Scientist: The target is the acyl-coenzyme A thioesterase THEM4: MAPDPDRKRIVTWDDPKPPLAASRELDGLAFLRAMIAGDHPPPPISRLMNFWLVSADPGEAVFECDPGEYHDNPLGMVHGGLACTLLDSAVGCAAHTTLAQGVGYTSIDLNVSYLRPVLSTTGVLRARGRVVKGGQRVIFAEGVLEDAAGRALATATSSLLVLRP

The starting design is a 74-residue minibinder: MDFEKAIRDLQGTPKTEEQRKRRIRRLREILEIVEEVLKEAKEDGDPELYIVGLEQAQRNLKARIEFDLRRPAR

Folding the sequences together gives this model.
């Protein structure tokens, strides 16, 4: 069966290597703010899934996503994996804002609870991440995915391992 | 801990028994860190949400280690 010609989305992305190199020369907050300011392109996953970092402050990060039909699962709702991607990005970047230059991190886990269904016609989604405890070796962060009215759609927690050179 | 090596050991599906054993060893190292941090958090009177989060990370790491122990590399 041929695809519907009106259901088409062209995706382009930037080379992820230059922003990766730049991230090693800045502390985490400065790097994320430079991305918001347009000094560095977003990572390719952001273009592929249509979400973007809108704010970064110490211990906090906010992503927005404009959901579309191309995010739908086979039952006509936005795939739960979109919520997971947005929340992972929000809690990870919240942790990243607290890290000095040369300090990395990797997620130990992401625990997601789904509270309300999401439709591709719901409007802008916001994923808010915040650091609950910024430990020297393990950071704990939490996130909430909200609709435009501020209603919680999903929540997440994450423990992140701090990686020092 | 070497960033790139630590990340490679934790990501993807192990392709060899050596990779599987390295992942288990890495996961055990991380589990030890989480357990030490958890002990410190309790002694320091850190917020309950942090302690619960660390306990969840501990459970998740133990489950990952158990899964890898039961499944040989492919």
């Amino acid at each position: 069966m041929a695809p519907d010609p009106d259901r088409k989305r062209i995706v382009t992305w930037d080379d992820p290597k230059p922003p990766l190199a730049a991230s090693r020369e800045l502390d985490g907050l400065a790097f994320l703010r430079a991305m918001i300011a347009g000094d560095h392109p977003p990572p390719p996953i952001s273009r592929l899934m249509n979400f973007w970092l809108v704010s970064a402050d110490p211990g906090e990060a906010v992503f927005e996503c404009d959901p579309g039909e191309y995010h739908d699962n086979p039952l006509g709702m936005v795939h739960g994996g979109l919520a997971c991607t947005l929340l992972d990005s929000a809690v990870g970047c919240a942790a990243h804002t607290t890290l000095a230059q040369g300090v990395g991190y990797t997620s130990i886990d992401l625990n997601v609870s789904y509270l309300r269904p999401v439709l591709s016609t719901t409007g802008v989604l916001r994923a808010r991440g915040r650091v609950v405890k910024g430990g020297q070796r393990v950071i704990f962060a939490e996130g909430v995915l909200e609709d435009a009215a501020g209603r919680a759609l999903a929540t997440a927690t994450s423990s992140l391992l701090v990686l020092r050179p | 801990m070497d960033f790139e090596k630590a990340i490679r050991d934790l990501q993807g599906t192990p392709k060899t028994e050596e990779q599987r054993k390295r992942r288990i060893r890495r996961l055990r190292e991380i589990l030890e860190i989480v357990e030490e941090v958890l002990k410190e958090a309790k002694e320091d009177g850190d917020p309950e949400l942090y302690i619960v989060g660390l306990e969840q990370a501990q459970r998740n790491l133990k489950a990952r280690i158990e899964f890898d122990l039961r499944r040989p590399a492919r």

How does it sit?

Colleague: Its three helices lie against the target's strands and nearby loops. Helix 1 reaches the target's Leu163, helix 2 covers Leu161 and Arg137, and helix 3 runs from Phe140 and Val138 to Ile108 and Asp109. The structures and binding effects all come from prediction, so they are plausible estimates rather than measurements. Each step alters the parent, meaning the best design so far.

Scientist: The binder's Leu61, in helix 3, rests against the target's Ile108. With L61W, is binding tightened or loosened?

Colleague: Greatly loosened, by the look of the prediction. The binder no longer finds a reliable placement. Tryptophan's large, rigid ring may not fit where leucine does, though there are no dependable contacts to confirm that.

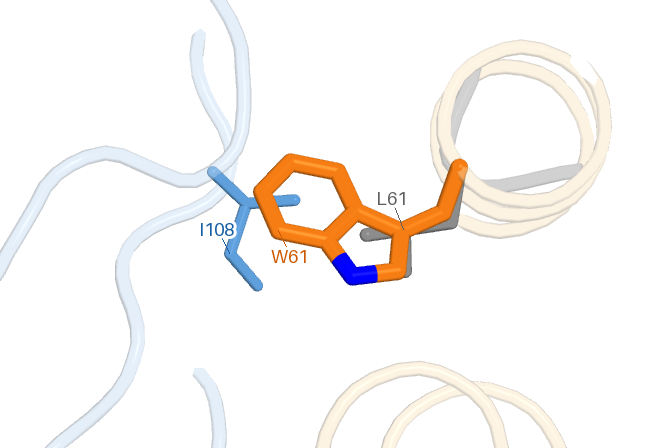
L61W beside the target's Ile108, with the old side chain gray, the new one orange and target residues blue. In every panel, a dashed line is a polar contact in that particular model; the text follows the consensus of the predictions, so the two can differ.

Scientist: In helix 1, Phe3 touches the target's Gly102, Val103, Gly104 and Leu163. In helix 2, Val37 touches its Arg137 and Val138. Good or bad for binding: F3I/V37T?

Colleague: Good, as predicted, and this becomes the parent. Ile3 keeps Gly104 and Leu163, while Thr37 keeps Val138. Shedding contacts doesn't explain a gain, and since the changes come together, neither can take the credit.

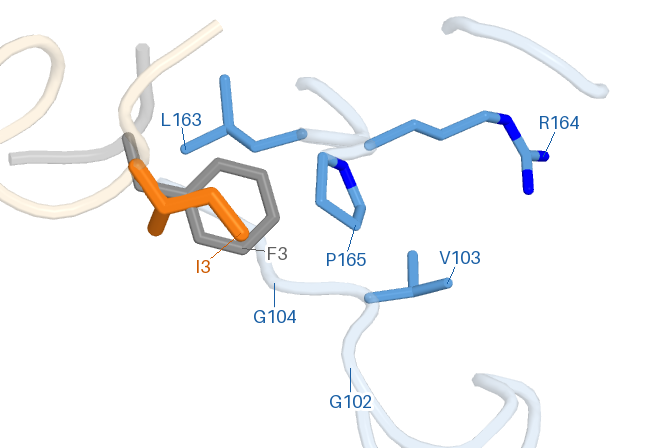
F3I with the target's Gly102, Val103, Gly104, Leu163, Arg164 and Pro165.

Scientist: Val52, in helix 3, has no lasting contact with the target. What does V52A do to affinity?

Colleague: Nothing meaningful; predicted affinity holds steady, and valine stays. Alanine makes no contact either. The binder's Leu49 lets go of the target's Val132, and Gln56 of Asn111, at no evident cost.

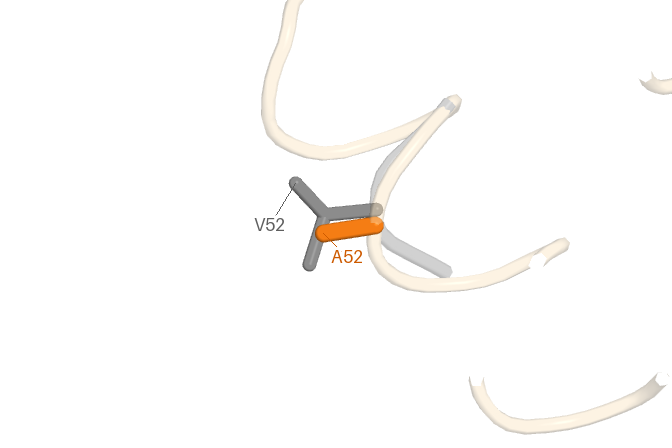
V52A, with no target residue near enough to show.

Scientist: Gln56, also in helix 3, leans against the target's Asn111. Does Q56R tighten or loosen binding?

Colleague: Seemingly neither in the model, so the parent stands. Arginine keeps Asn111 and adds a hydrogen bond to the target's Thr157. The binder's Ala57 gains contact with Ile108, while Ile30 loses it and Leu49 leaves Val132. Perhaps these offset one another.

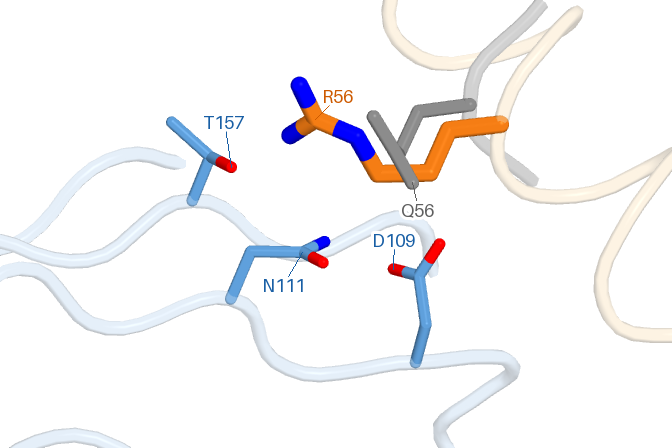
Q56R with the target's Asp109, Asn111 and Thr157.

Scientist: Asp46, in the loop before helix 3, forms a salt bridge with the target's Lys133. Is D46N good or bad for binding?

Colleague: Bad, the prediction says. Asparagine still hydrogen-bonds to Lys133, but it has no charge, and Leu49 loses the target's Val132. A neutral hydrogen bond is probably a poor substitute for the charge pair.

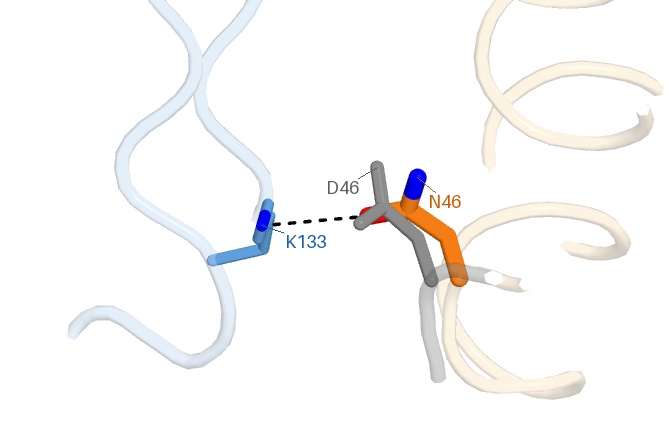
D46N beside the target's Lys133.

Scientist: Ile33, in helix 2, lies against the target's Arg137 and Leu161. What does I33M do to affinity?

Colleague: It lowers predicted affinity sharply, leaving the binder without a trustworthy pose. Methionine is hydrophobic too, but longer, unbranched and more flexible. Shape may matter here as much as greasiness.

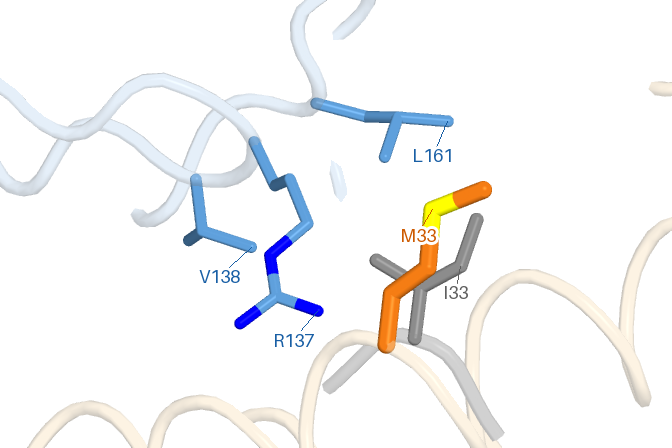
I33M with the target's Arg137, Val138 and Leu161.

Scientist: Back to Asp46 and its bridge to the target's Lys133. With D46G, is binding tighter or looser?

Colleague: Looser, going by the model. Glycine makes no lasting contact, and Gln56 slips from the target's Asn111. It may also make the loop floppier, but what it shares with asparagine is the missing negative charge, the likelier common cause.

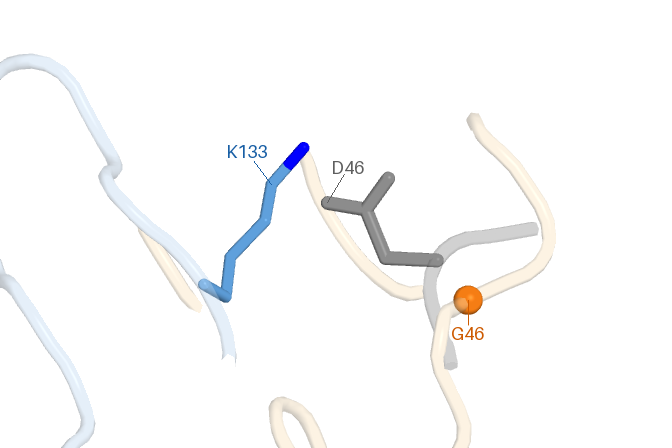
D46G beside the target's Lys133.

Scientist: Asn60, in helix 3, touches and hydrogen-bonds to the target's Asp109. Good or bad: N60D?

Colleague: Bad for predicted binding. Aspartate has nearly the same shape, but it puts a negative charge close to Asp109. The amide could donate a hydrogen bond, whereas the carboxylate presumably repels its neighbour.

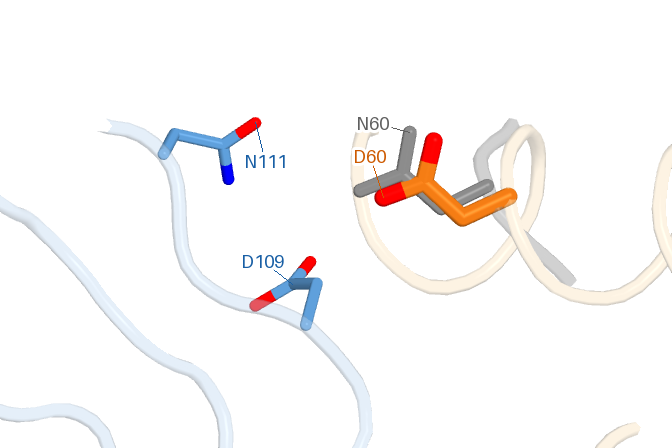
N60D with the target's Asp109 and Asn111.

Scientist: Pro47, in the binder's loop, has no regular partner on the target. How does P47N affect affinity?

Colleague: It raises computed affinity, giving a new parent. Asn47 only grazes the target's Val132, and Leu49 loses Phe140, so the contacts hardly explain it. Removing proline's backbone restraint might let the loop settle better.

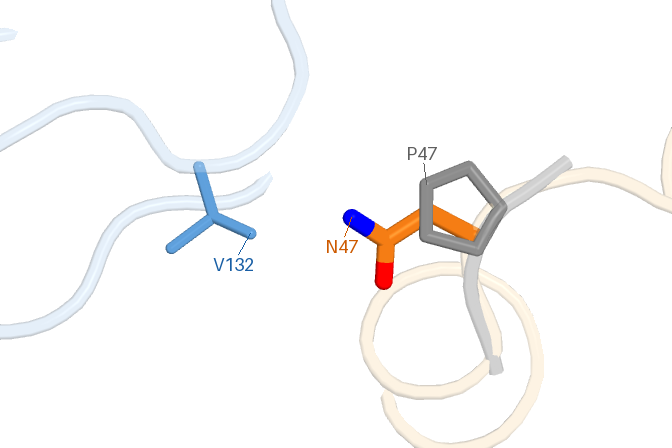
P47N near the target's Val132.

Scientist: In this parent, Gln56 both touches and hydrogen-bonds to the target's Asn111. Does Q56R tighten or loosen binding now?

Colleague: Apparently neither, by prediction, so glutamine stays. Arginine keeps the contact with Asn111 but loses the hydrogen bond. On both parents, this position seems to accept either long polar side chain.

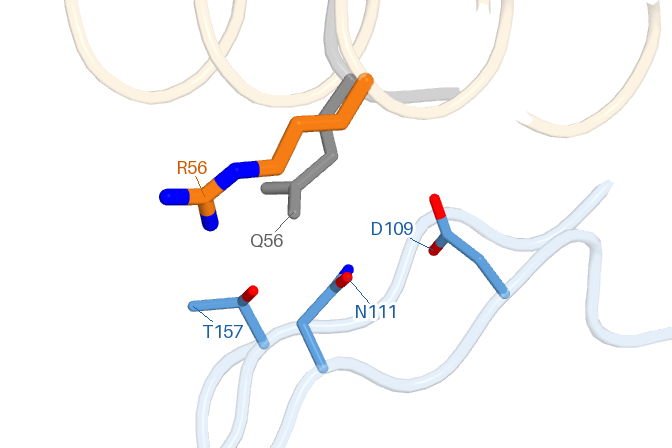
Q56R on the current parent, with the target's Asp109, Asn111 and Thr157.

Scientist: Lys21, in helix 2, makes no sustained contact with the target. Is K21Q good or bad for binding?

Colleague: Neither, as modelled, and it isn't kept. Glutamine also stays clear of the target, so this positive charge probably contributes little to the interface.

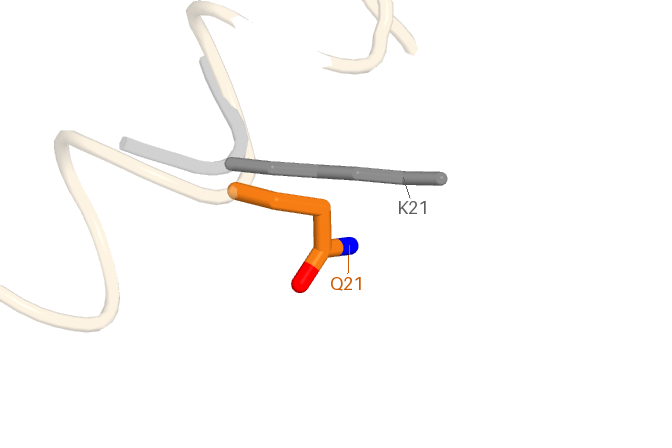
K21Q, with no target residue close enough to draw.

Scientist: Ala6, in helix 1, has no stable contact with the target. What does A6F do to affinity?

Colleague: It raises predicted affinity, and the change carries forward. Phe6 lies against the target's Leu161 and Leu163. The binder's Met1 now reaches Leu163 too, and Ile3 reaches Pro165. The ring likely covers hydrophobic surface that alanine was too short to bury.

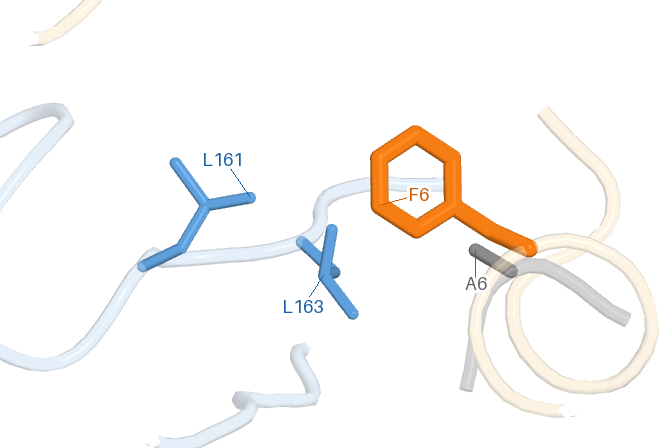
A6F with the target's Leu161 and Leu163.

Scientist: Leu10, a turn further along, just brushes the target's Thr106. With L10F, is binding tightened or loosened?

Colleague: Loosened, the model suggests. Phe10 finds no lasting contact. Phe6 shifts from the target's Leu161 to Thr106, Ile7 loses Leu163, and Ile3 loses Pro165. Met1 gains a backbone hydrogen bond with the target's Arg164, and Asp46 nestles against Lys133, but evidently that isn't enough. The extra bulk may push helix 1 out of place.

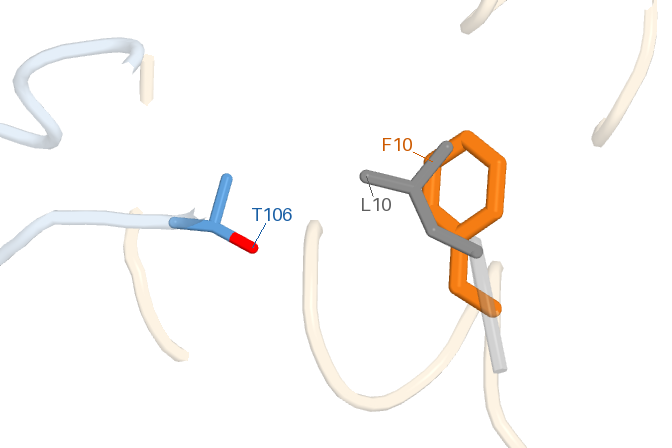
L10F near the target's Thr106.

Scientist: Glu43, late in helix 2, doesn't steadily touch the target. Good or bad for binding: E43A?

Colleague: Neither good nor bad in the prediction, so the parent stands. Alanine has no partner either, and the lost charge was probably doing little for binding.

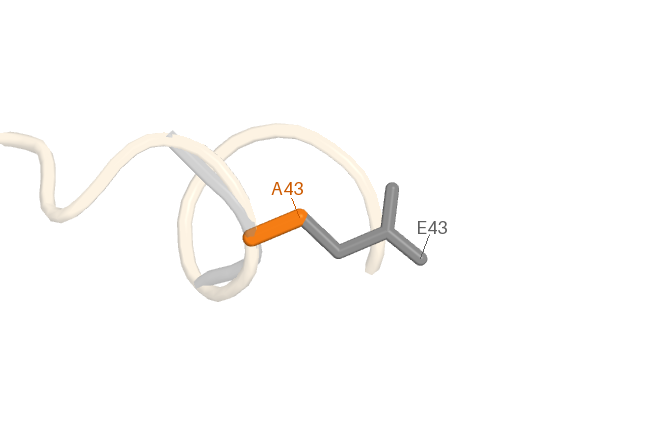
E43A, with no target residue within drawing range.

Scientist: Ala57, in helix 3, lightly touches the target's Ile108, Asp109 and Ser159. What happens to affinity with A57Q?

Colleague: It falls steeply in the model. Glutamine presses against Ile108 and Asp109 and hydrogen-bonds to Asp109, while the binder's Asn60 loses its own bond to that residue. Asp46 also gains packing with Lys133. I infer that position 57 has little room, so a longer side chain disturbs its neighbours even while making contacts.

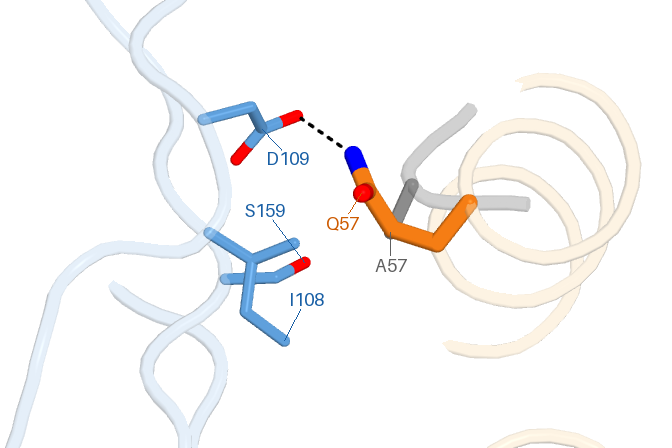
A57Q with the target's Ile108, Asp109 and Ser159.

Scientist: Asp44, at the end of helix 2, has no consistent target contact. Does D44E tighten or loosen binding?

Colleague: Neither, judging by the prediction, and aspartate stays. Glutamate keeps the charge and adds length, but still finds no partner on the target.

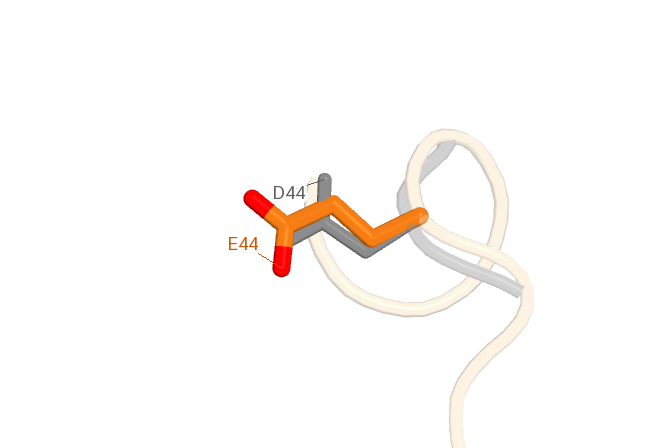
D44E, with no target residue nearby to show.

Scientist: Ile33 still lies against the target's Arg137 and Leu161. Is I33V good or bad for binding?

Colleague: Neither, as computed, so isoleucine remains. Valine keeps both contacts. Like isoleucine and unlike methionine, it branches next to the backbone, which suggests this site suits a compact, branched side chain.

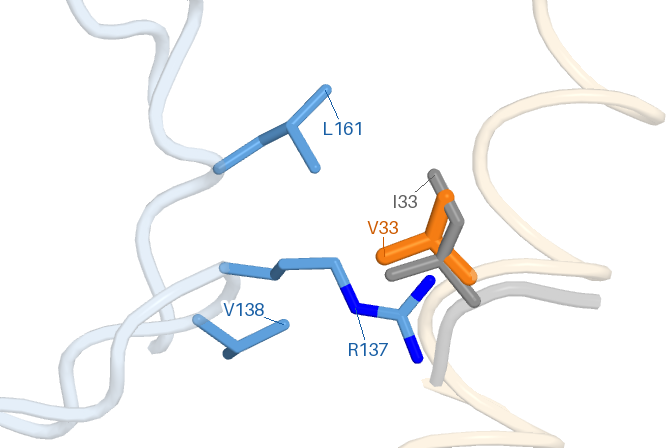
I33V with the target's Arg137, Val138 and Leu161.

Scientist: Phe6 covers the target's Leu161 and Leu163, and Leu49, in helix 3, touches its Val132. What does F6L/L49R do to affinity?

Colleague: It lowers predicted affinity. Leu6 keeps only Leu163, Met1 and Ile7 lose that residue, and Ile3 loses Pro165. Arg49 keeps Val132 and forms a salt bridge with the target's Glu142, but sits near its like-charged Arg130. The binder's Glu40 also bridges to Arg137, and Asp46 packs against Lys133. Thinner packing, repulsion or both could be responsible; the pair doesn't separate them.

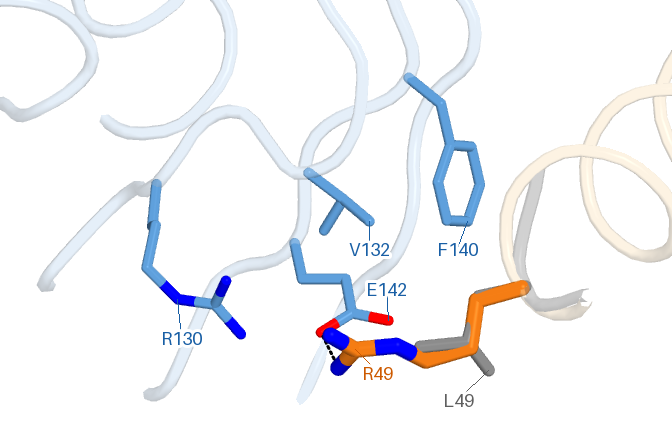
L49R with the target's Arg130, Val132, Phe140 and Glu142.

Scientist: The parent keeps Phe6 against the target's Leu161 and Leu163. With F6G, is binding tightened or loosened?

Colleague: Loosened, by the look of the model. Glycine has no lasting contact, Met1 loses Leu163, and Ile3 loses Pro165. Those are the contacts that arrived with phenylalanine, so the ring probably anchors this end of the helix. Glycine may also weaken the helix itself.

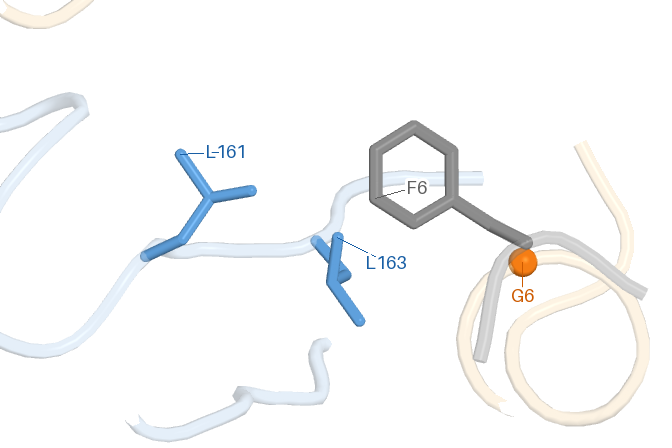
F6G with the target's Leu161 and Leu163.

Scientist: Which design comes out best overall?

Colleague: The one carrying F3I/A6F/V37T/P47N. It is predicted to bind far better than the start, with a confidently modelled interface.

Its sequence is: MDIEKFIRDLQGTPKTEEQRKRRIRRLREILEIVEETLKEAKEDGDNELYIVGLEQAQRNLKARIEFDLRRPAR

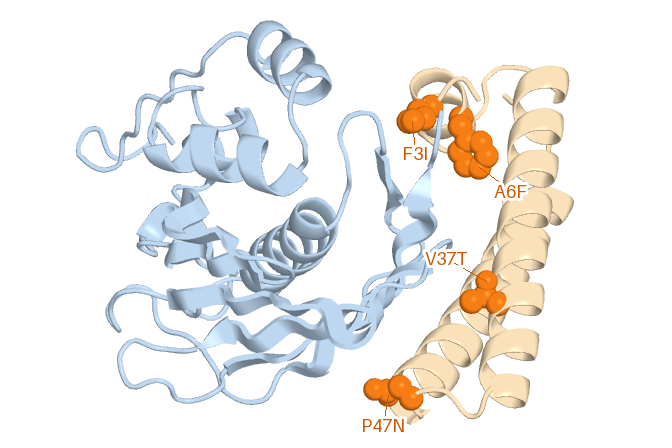
The final complex, with the target pale blue, the binder pale orange and side chains that differ from the start as orange spheres.

Scientist: So what does this target want from a binder?

Colleague: The predictions favor close-fitting hydrophobic cover. The target's Leu161 and Leu163 take a large ring at binder position 6, supported by Met1, Ile3, Ile7 and Ile30, with isoleucine or valine at 33. Leu61 suits the target's Ile108, and position 57 does better small. Thr37 and Leu54 meet the target's Val138, while Tyr50 hydrogen-bonds to that residue's backbone and lies against Lys133 and Phe140.

Among polar contacts, they favor a negative charge at 46 for the target's Lys133 and a neutral amide at 60 for Asp109. The binder's Glu4 and Glu36 also pair with the target's Arg24 and Arg137, though neither is tested. Asparagine does better than proline at 47, and the changes at 21, 43, 44, 52 and 56 matter little.

They argue against extra bulk at 10, 57 and 61, methionine at 33, glycine at 6, removing the charge at 46, and placing an acid at 60 beside the target's Asp109.